Scientist: A phenylalanine on a target loop meets both helices of a 73-residue minibinder. The target is a TfoX N-terminal domain-containing protein from Hyphomicrobiales.

Target sequence: MDAEGIRELFADILPVRVRRLFGGLGVYDGEMIFALVFKGDIYLKTSPATLEHFVAAGCRPFTYEARSRERALGYWSLPDAALDDTDTLRIWTNLAREAARQKASRLKPRGSRLRPPLP

Starting binder: GPDDEEVDLYVAYDPETEELLVYINGELVVRVPDARPKKADRVRMTRRFARDLVDLSKRNPDEFLEILNALLD

How do they fit together?

Colleague: All structures and binding effects here are predicted, with no binder made or tested. That phenylalanine, target F22, touches binder F49, D52 and L53 in helix 1 and I67 in helix 2. Binder strand 4 runs along target Y64, A66 and R67, while acidic residues in helix 2 meet target K45 and K103.

Scientist: Taking this as the parent sequence, should the binder mutant N60->V + P61->W bind worse?

Colleague: Yes, far worse, by prediction. Loop residue N60 hydrogen-bonds to the backbone of target E31, while P61 in helix 2 has no steady contact. The mutant has no reliable pose, so neither edit can be singled out.

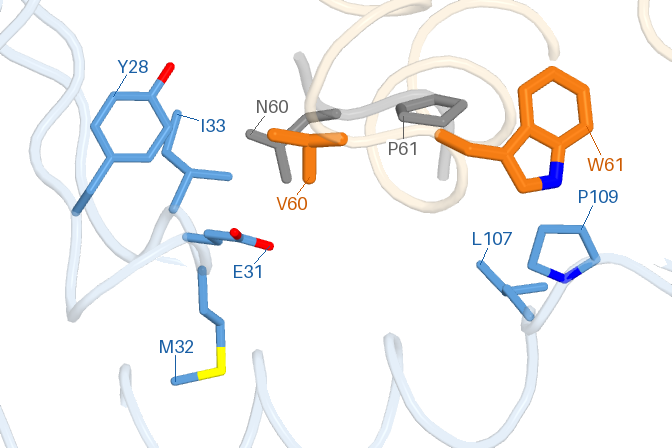
N60->V + P61->W, with old side chains gray, new ones orange, and target residues including E31 and I33 blue. The close-ups each come from a single predicted structure, whose polar contacts are dashed; only those that persist from model to model count as bonds in the text.

Scientist: Should A40->P + D62->E be avoided?

Colleague: No, it boosts predicted binding, and both edits enter the parent sequence. Loop position 40 has no steady contact either way, and E62 rests against target A104 and L107 as D62 does. Binder R42 gains a backbone hydrogen bond to target R67, and binder K39 no longer puts its positive charge near that arginine. Either shift may help.

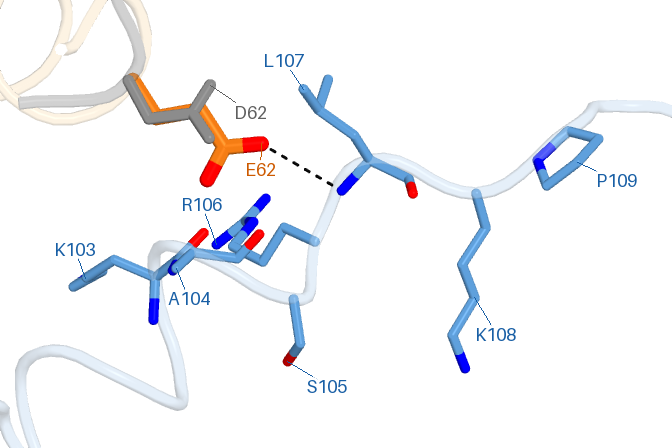
D62->E near target K103, A104 and L107.

Scientist: Is E66->Q + L71->V harmful or helpful to the complex?

Colleague: Very harmful in the model, which cannot place the mutant reliably. In helix 2, E66 forms salt bridges with target K45 and K103, and L71 lies against target Y64 and L73. Glutamine lacks the charge and valine has less reach, so both sets of contacts could suffer.

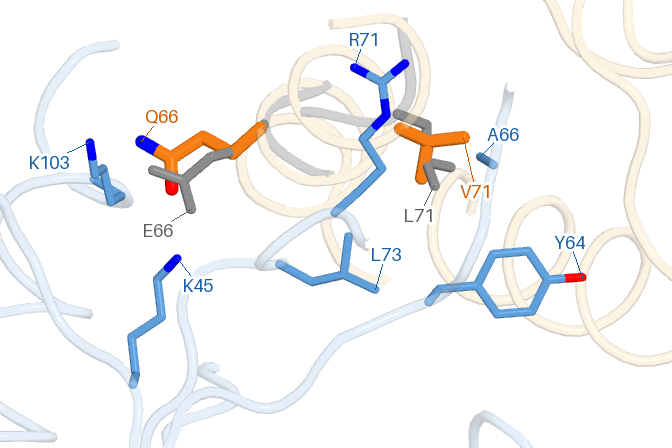
E66->Q + L71->V laid onto the parent sequence's pose, near target K45, K103, Y64 and L73.

Scientist: If E62->N + L71->E were made, would it lose grip?

Colleague: Yes, its predicted grip loosens greatly, with no clear docking position. Asparagine removes a charge beside target A104 and L107, while glutamate brings one to the hydrophobic patch at target Y64 and L73. Burying that charge is plausibly costly.

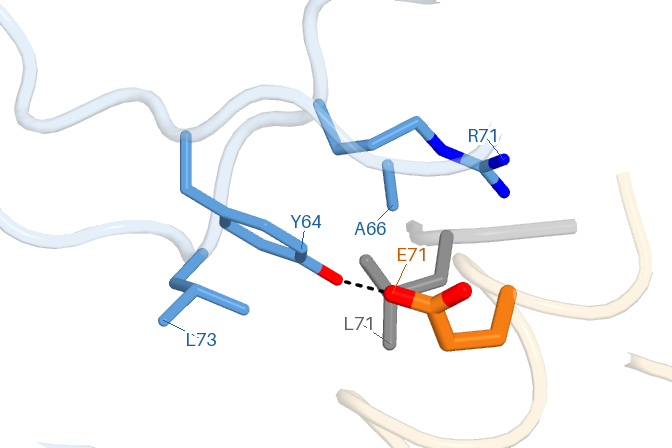
L71->E near target Y64 and L73.

Scientist: Should D41->L + L53->F bind worse than the parent sequence?

Colleague: Yes, it is predicted to be far worse, and its placement is uncertain. Leucine cannot keep the salt bridge from D41, on strand 4, to target R67. In helix 1, a phenylalanine ring may crowd target F22 where L53 fits.

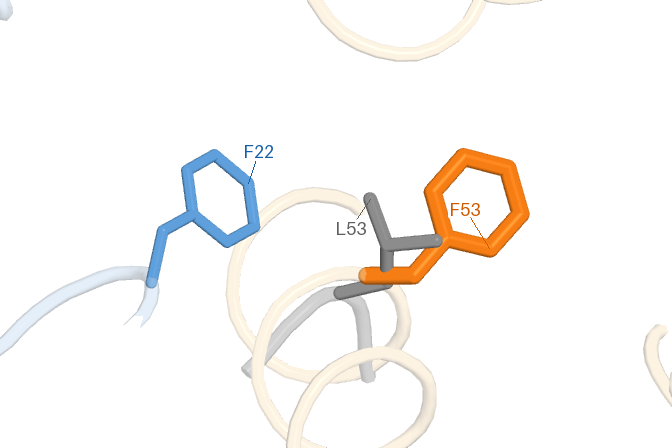
L53->F laid onto the parent sequence's pose, beside target F22.

Scientist: Should we avoid E62->H + L71->F?

Colleague: Yes, computed binding drops sharply and no dependable pose emerges. Position 71 stays hydrophobic, so shape may also matter against target Y64 and L73, although histidine beside target A104 and L107 could be responsible instead.

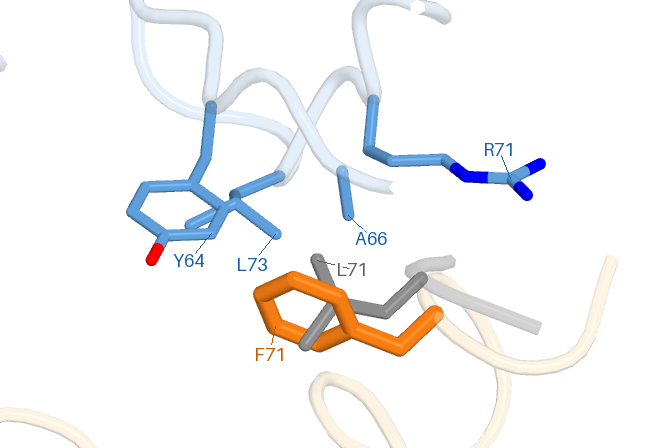
L71->F near target Y64, A66 and L73.

Scientist: Does E62->W + I67->D harm or help?

Colleague: It badly harms the predicted complex, leaving the pose unresolved. Binder I67 touches target F22 and L73, a nonpolar setting that probably suits aspartate poorly. Tryptophan also adds considerable bulk near target A104 and L107.

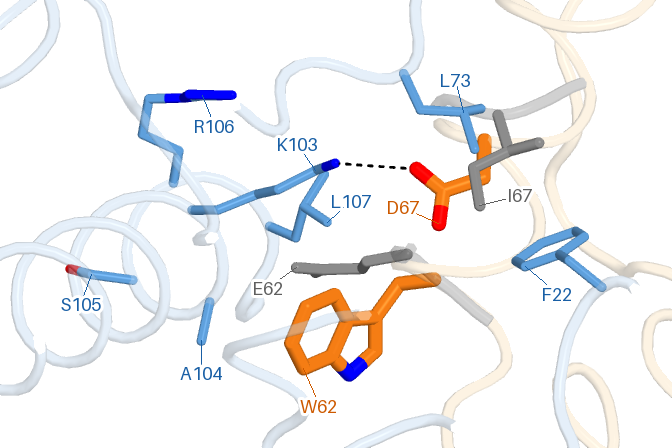
E62->W + I67->D near target F22, L73, A104 and L107.

Scientist: Would F49->H + D52->N loosen the binder's grip?

Colleague: Yes, greatly, in a prediction with no trustworthy pose. Binder F49 lies against target F22 and Y64, and D52 hydrogen-bonds to the backbone of target F22 and G23. The more polar histidine may weaken the aromatic cluster, and asparagine may alter those bonds.

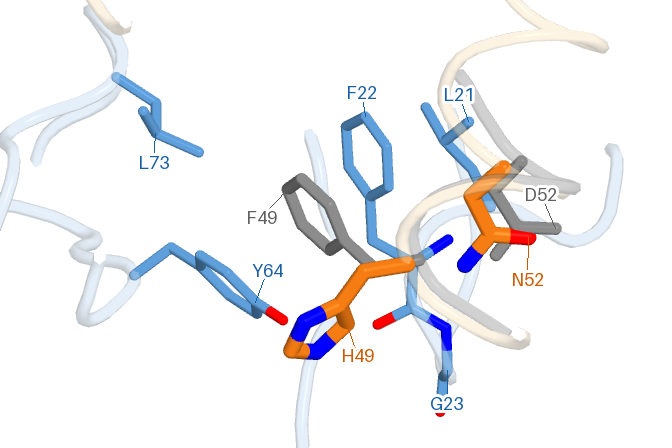
F49->H + D52->N laid onto the parent sequence's pose, near target F22, G23 and Y64.

Scientist: Should we expect weaker binding from L56->W + R59->E?

Colleague: Yes, far weaker, with no settled pose in the model. In helix 1, L56 only grazes target F22 and Y28, and R59 lies against target R19 despite their like charges. Filling space and reversing the charge sound attractive, but tryptophan may be too large, or the arginine's packing may be useful.

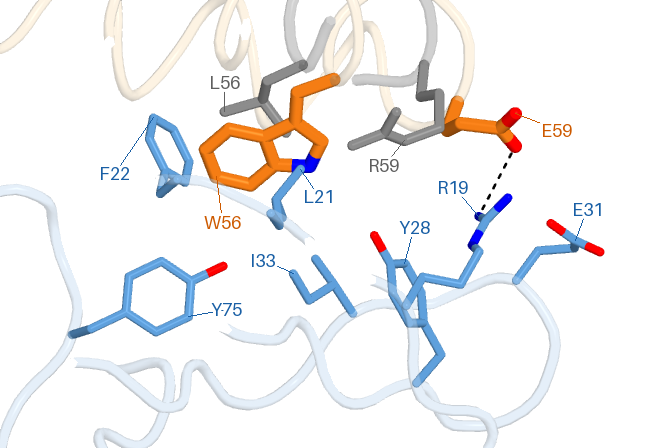
L56->W + R59->E near target R19, F22 and Y28.

Scientist: Is N60->D + D73->Q something to avoid?

Colleague: No, predicted binding improves, and both edits join the parent sequence. The pose shifts, and position 60 trades its hydrogen bond to the backbone of target E31 for one to that of target I33. D60 also packs against that isoleucine and forms a salt bridge with target K103, which now pairs with binder E63 instead of E66. Terminal Q73 keeps the backbone bond to target R71. The new charge at 60 is a plausible cause, though it is not isolated.

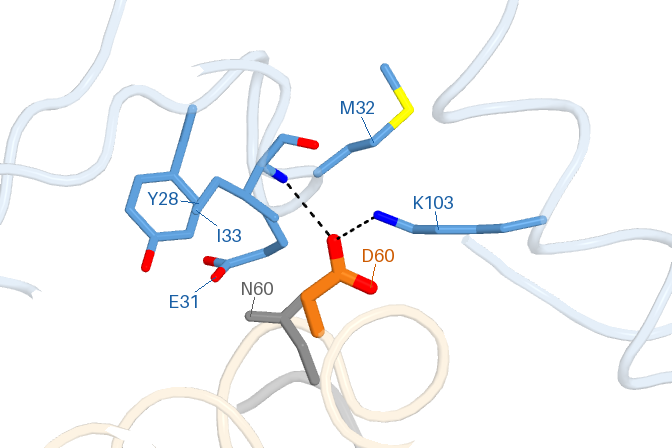
N60->D near target E31, I33 and K103.

Scientist: Is E66->D + L72->Q harmful or helpful?

Colleague: Harmful, according to the prediction. By now E66 pairs with target K45 and R106, and the shorter aspartate keeps only the first salt bridge. At the end of helix 2, Q72 loses the backbone hydrogen bond to target R67, perhaps because the pose shifts.

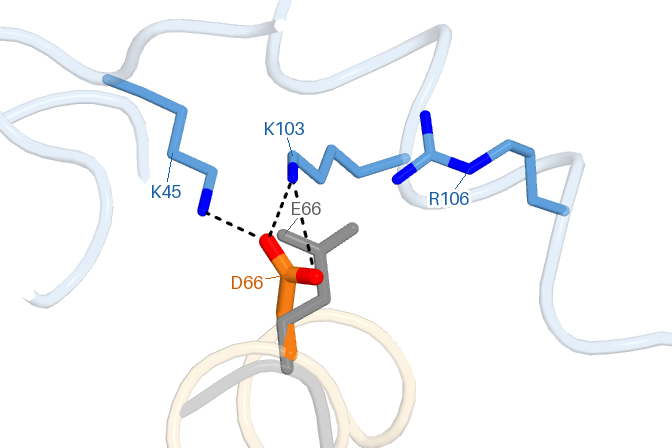
E66->D near target K45, K103 and R106.

Scientist: Would F49->W + E62->V lose grip on the target?

Colleague: Yes, its modelled grip loosens greatly. W49 keeps target F22 and Y64 and adds target F62 and L73, while V62 touches target L107 instead of K103 and A104. But the pose shifts: binder D60 loses its hydrogen bond and salt bridge, and binder R42 its backbone bond. Extra local packing may come at the expense of distant contacts.

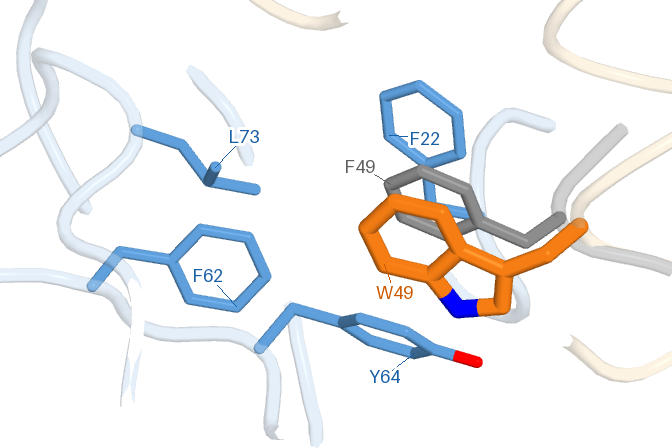
F49->W among target F22, F62, Y64 and L73.

Scientist: Should R59->V + D60->Q bind less well than the parent sequence?

Colleague: Yes, weaker binding is expected. V59 only brushes target R19 and Y28, where arginine packs. Q60 keeps the hydrogen bond to target I33 but, being neutral, loses the salt bridge to target K103.

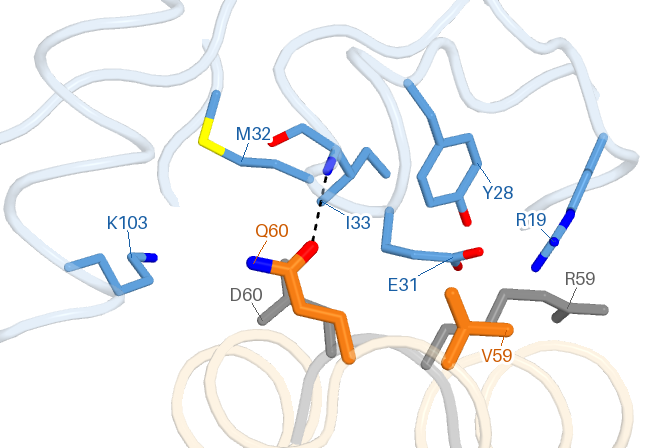
R59->V + D60->Q near target R19, Y28, I33 and K103.

Scientist: Should D34->G + D52->G be avoided?

Colleague: No, it strengthens computed binding and becomes the parent sequence. Loop position 34 has no steady contact just before or after the edit. G52 gives up the hydrogen bond to target F22 and most packing on target L21 and F22, but the pose shifts and binder R48 settles against target F22 and G23. Removing the aspartate may let helix 1 sit better on this loop, though the glycines' effects cannot be separated.

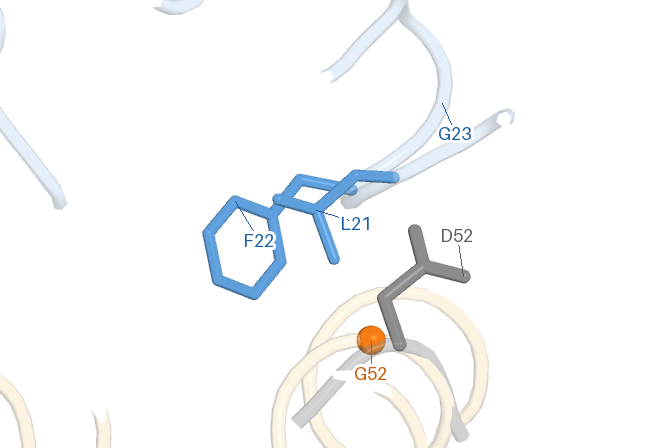
D52->G beside target L21, F22 and G23.

Scientist: Does D41->G + D60->Q harm or help the complex?

Colleague: The prediction is harm. Two salt bridges go, from D41 to target R67 and from D60 to target K103. Q60 instead touches target Y28 and hydrogen-bonds to the backbone of target E31, apparently too little to compensate.

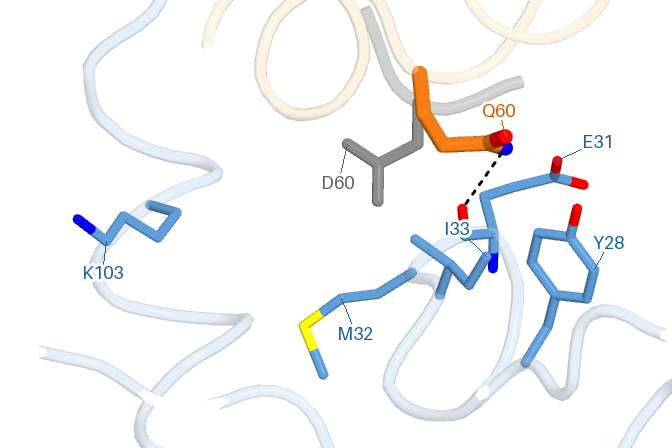
D60->Q near target Y28, E31 and K103.

Scientist: If R48->K + D60->H were made, would its grip loosen?

Colleague: Yes, the predicted loss is large. K48 leaves target F22 and scarcely reaches target G23. In the shifted pose, H60 contacts target Y28 and E31 rather than I33 and K103. Both losses may contribute.

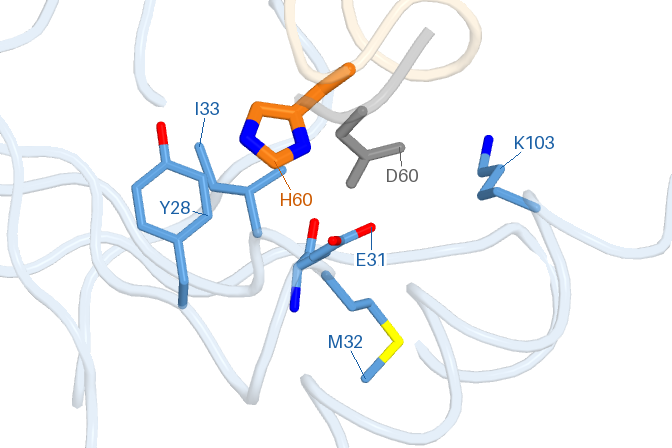
D60->H near target Y28, E31, I33 and K103.

Scientist: Should E18->Q + D60->Q bind worse?

Colleague: Yes, it is predicted to fall behind the parent sequence. On strand 2, Q18 loses the salt bridge that E18 makes with target R110. Q60 still touches target I33, but its hydrogen bond moves to target E31, and neither it nor binder E63 pairs with target K103.

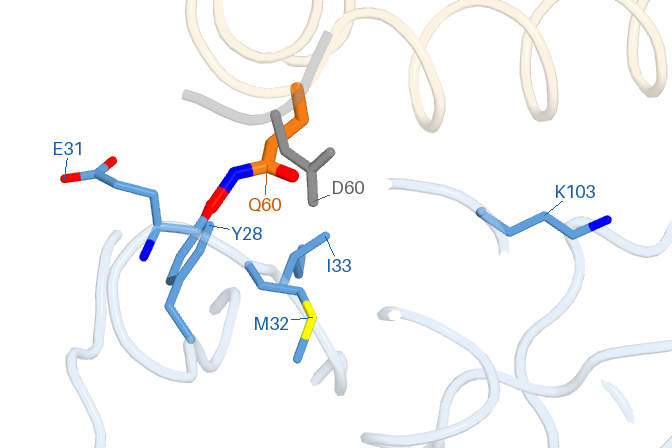
D60->Q beside target E31, I33 and K103.

Scientist: Should we avoid E16->L + E18->S?

Colleague: Not necessarily; it is predicted to be about neutral, and the parent sequence stays. Loop residue L16, replacing a glutamate with no steady contact, skims target P116 and L118. S18 trades the salt bridge to target R110 for slight contact with target L114, R115 and P116. Binder D41 and R42 lose their bonds to target R67, while binder P40 and V43 gain packing there. Those bonds therefore seem replaceable.

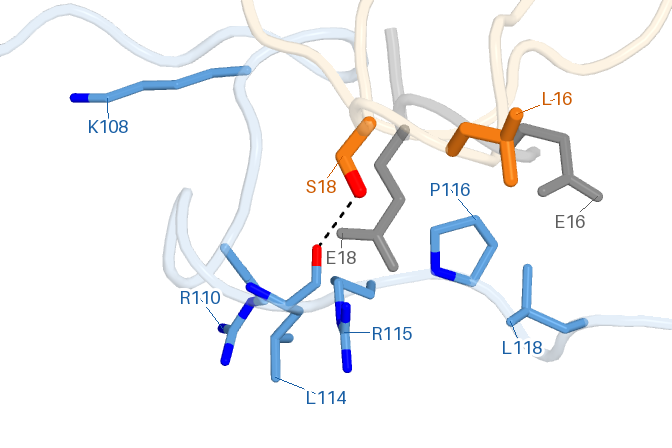
E16->L + E18->S near target R110, L114, P116 and L118.

Scientist: Which design is best overall?

Colleague: The one carrying D34->G + A40->P + D52->G + N60->D + D62->E + D73->Q. It is predicted to bind far better than the start, with a confidently modelled interface.

Its sequence: GPDDEEVDLYVAYDPETEELLVYINGELVVRVPGARPKKPDRVRMTRRFARGLVDLSKRDPEEFLEILNALLQ

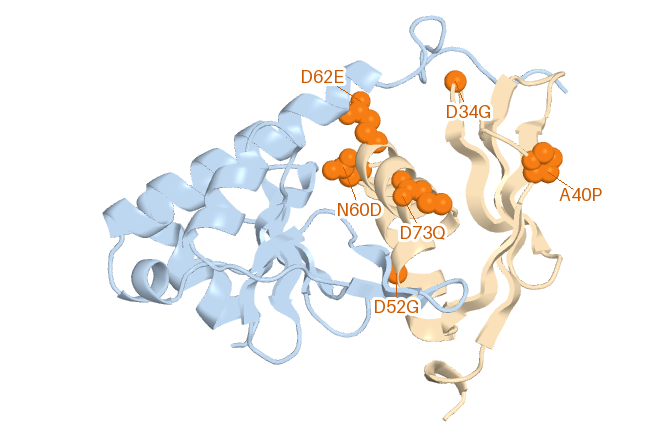
The final complex, with the target pale blue, the binder pale orange, and side chains that differ from the start as orange spheres.

Scientist: What does this target want from a binder?

Colleague: The predictions favor a hydrophobic center, with binder F49, L53, I67 and L71 covering target F22, Y64 and L73, and binder R48 and a small residue at 52 beside the target's F22 loop. Alongside it they favor acids: binder D60 at target I33 and K103, E63 at target K45 and K103, and the long E66 at target K45. Binder E62 rests on the target's K103 and A104, and backbone bonds from binder T46, L72 and Q73 reach target Y64, R67 and R71.

Because the edits come in pairs, single-position lessons are inferences. Still, every mutant replacing binder D60 or L71 is predicted to bind worse. The predictions favor keeping both, and avoiding charges or larger rings in the hydrophobic center.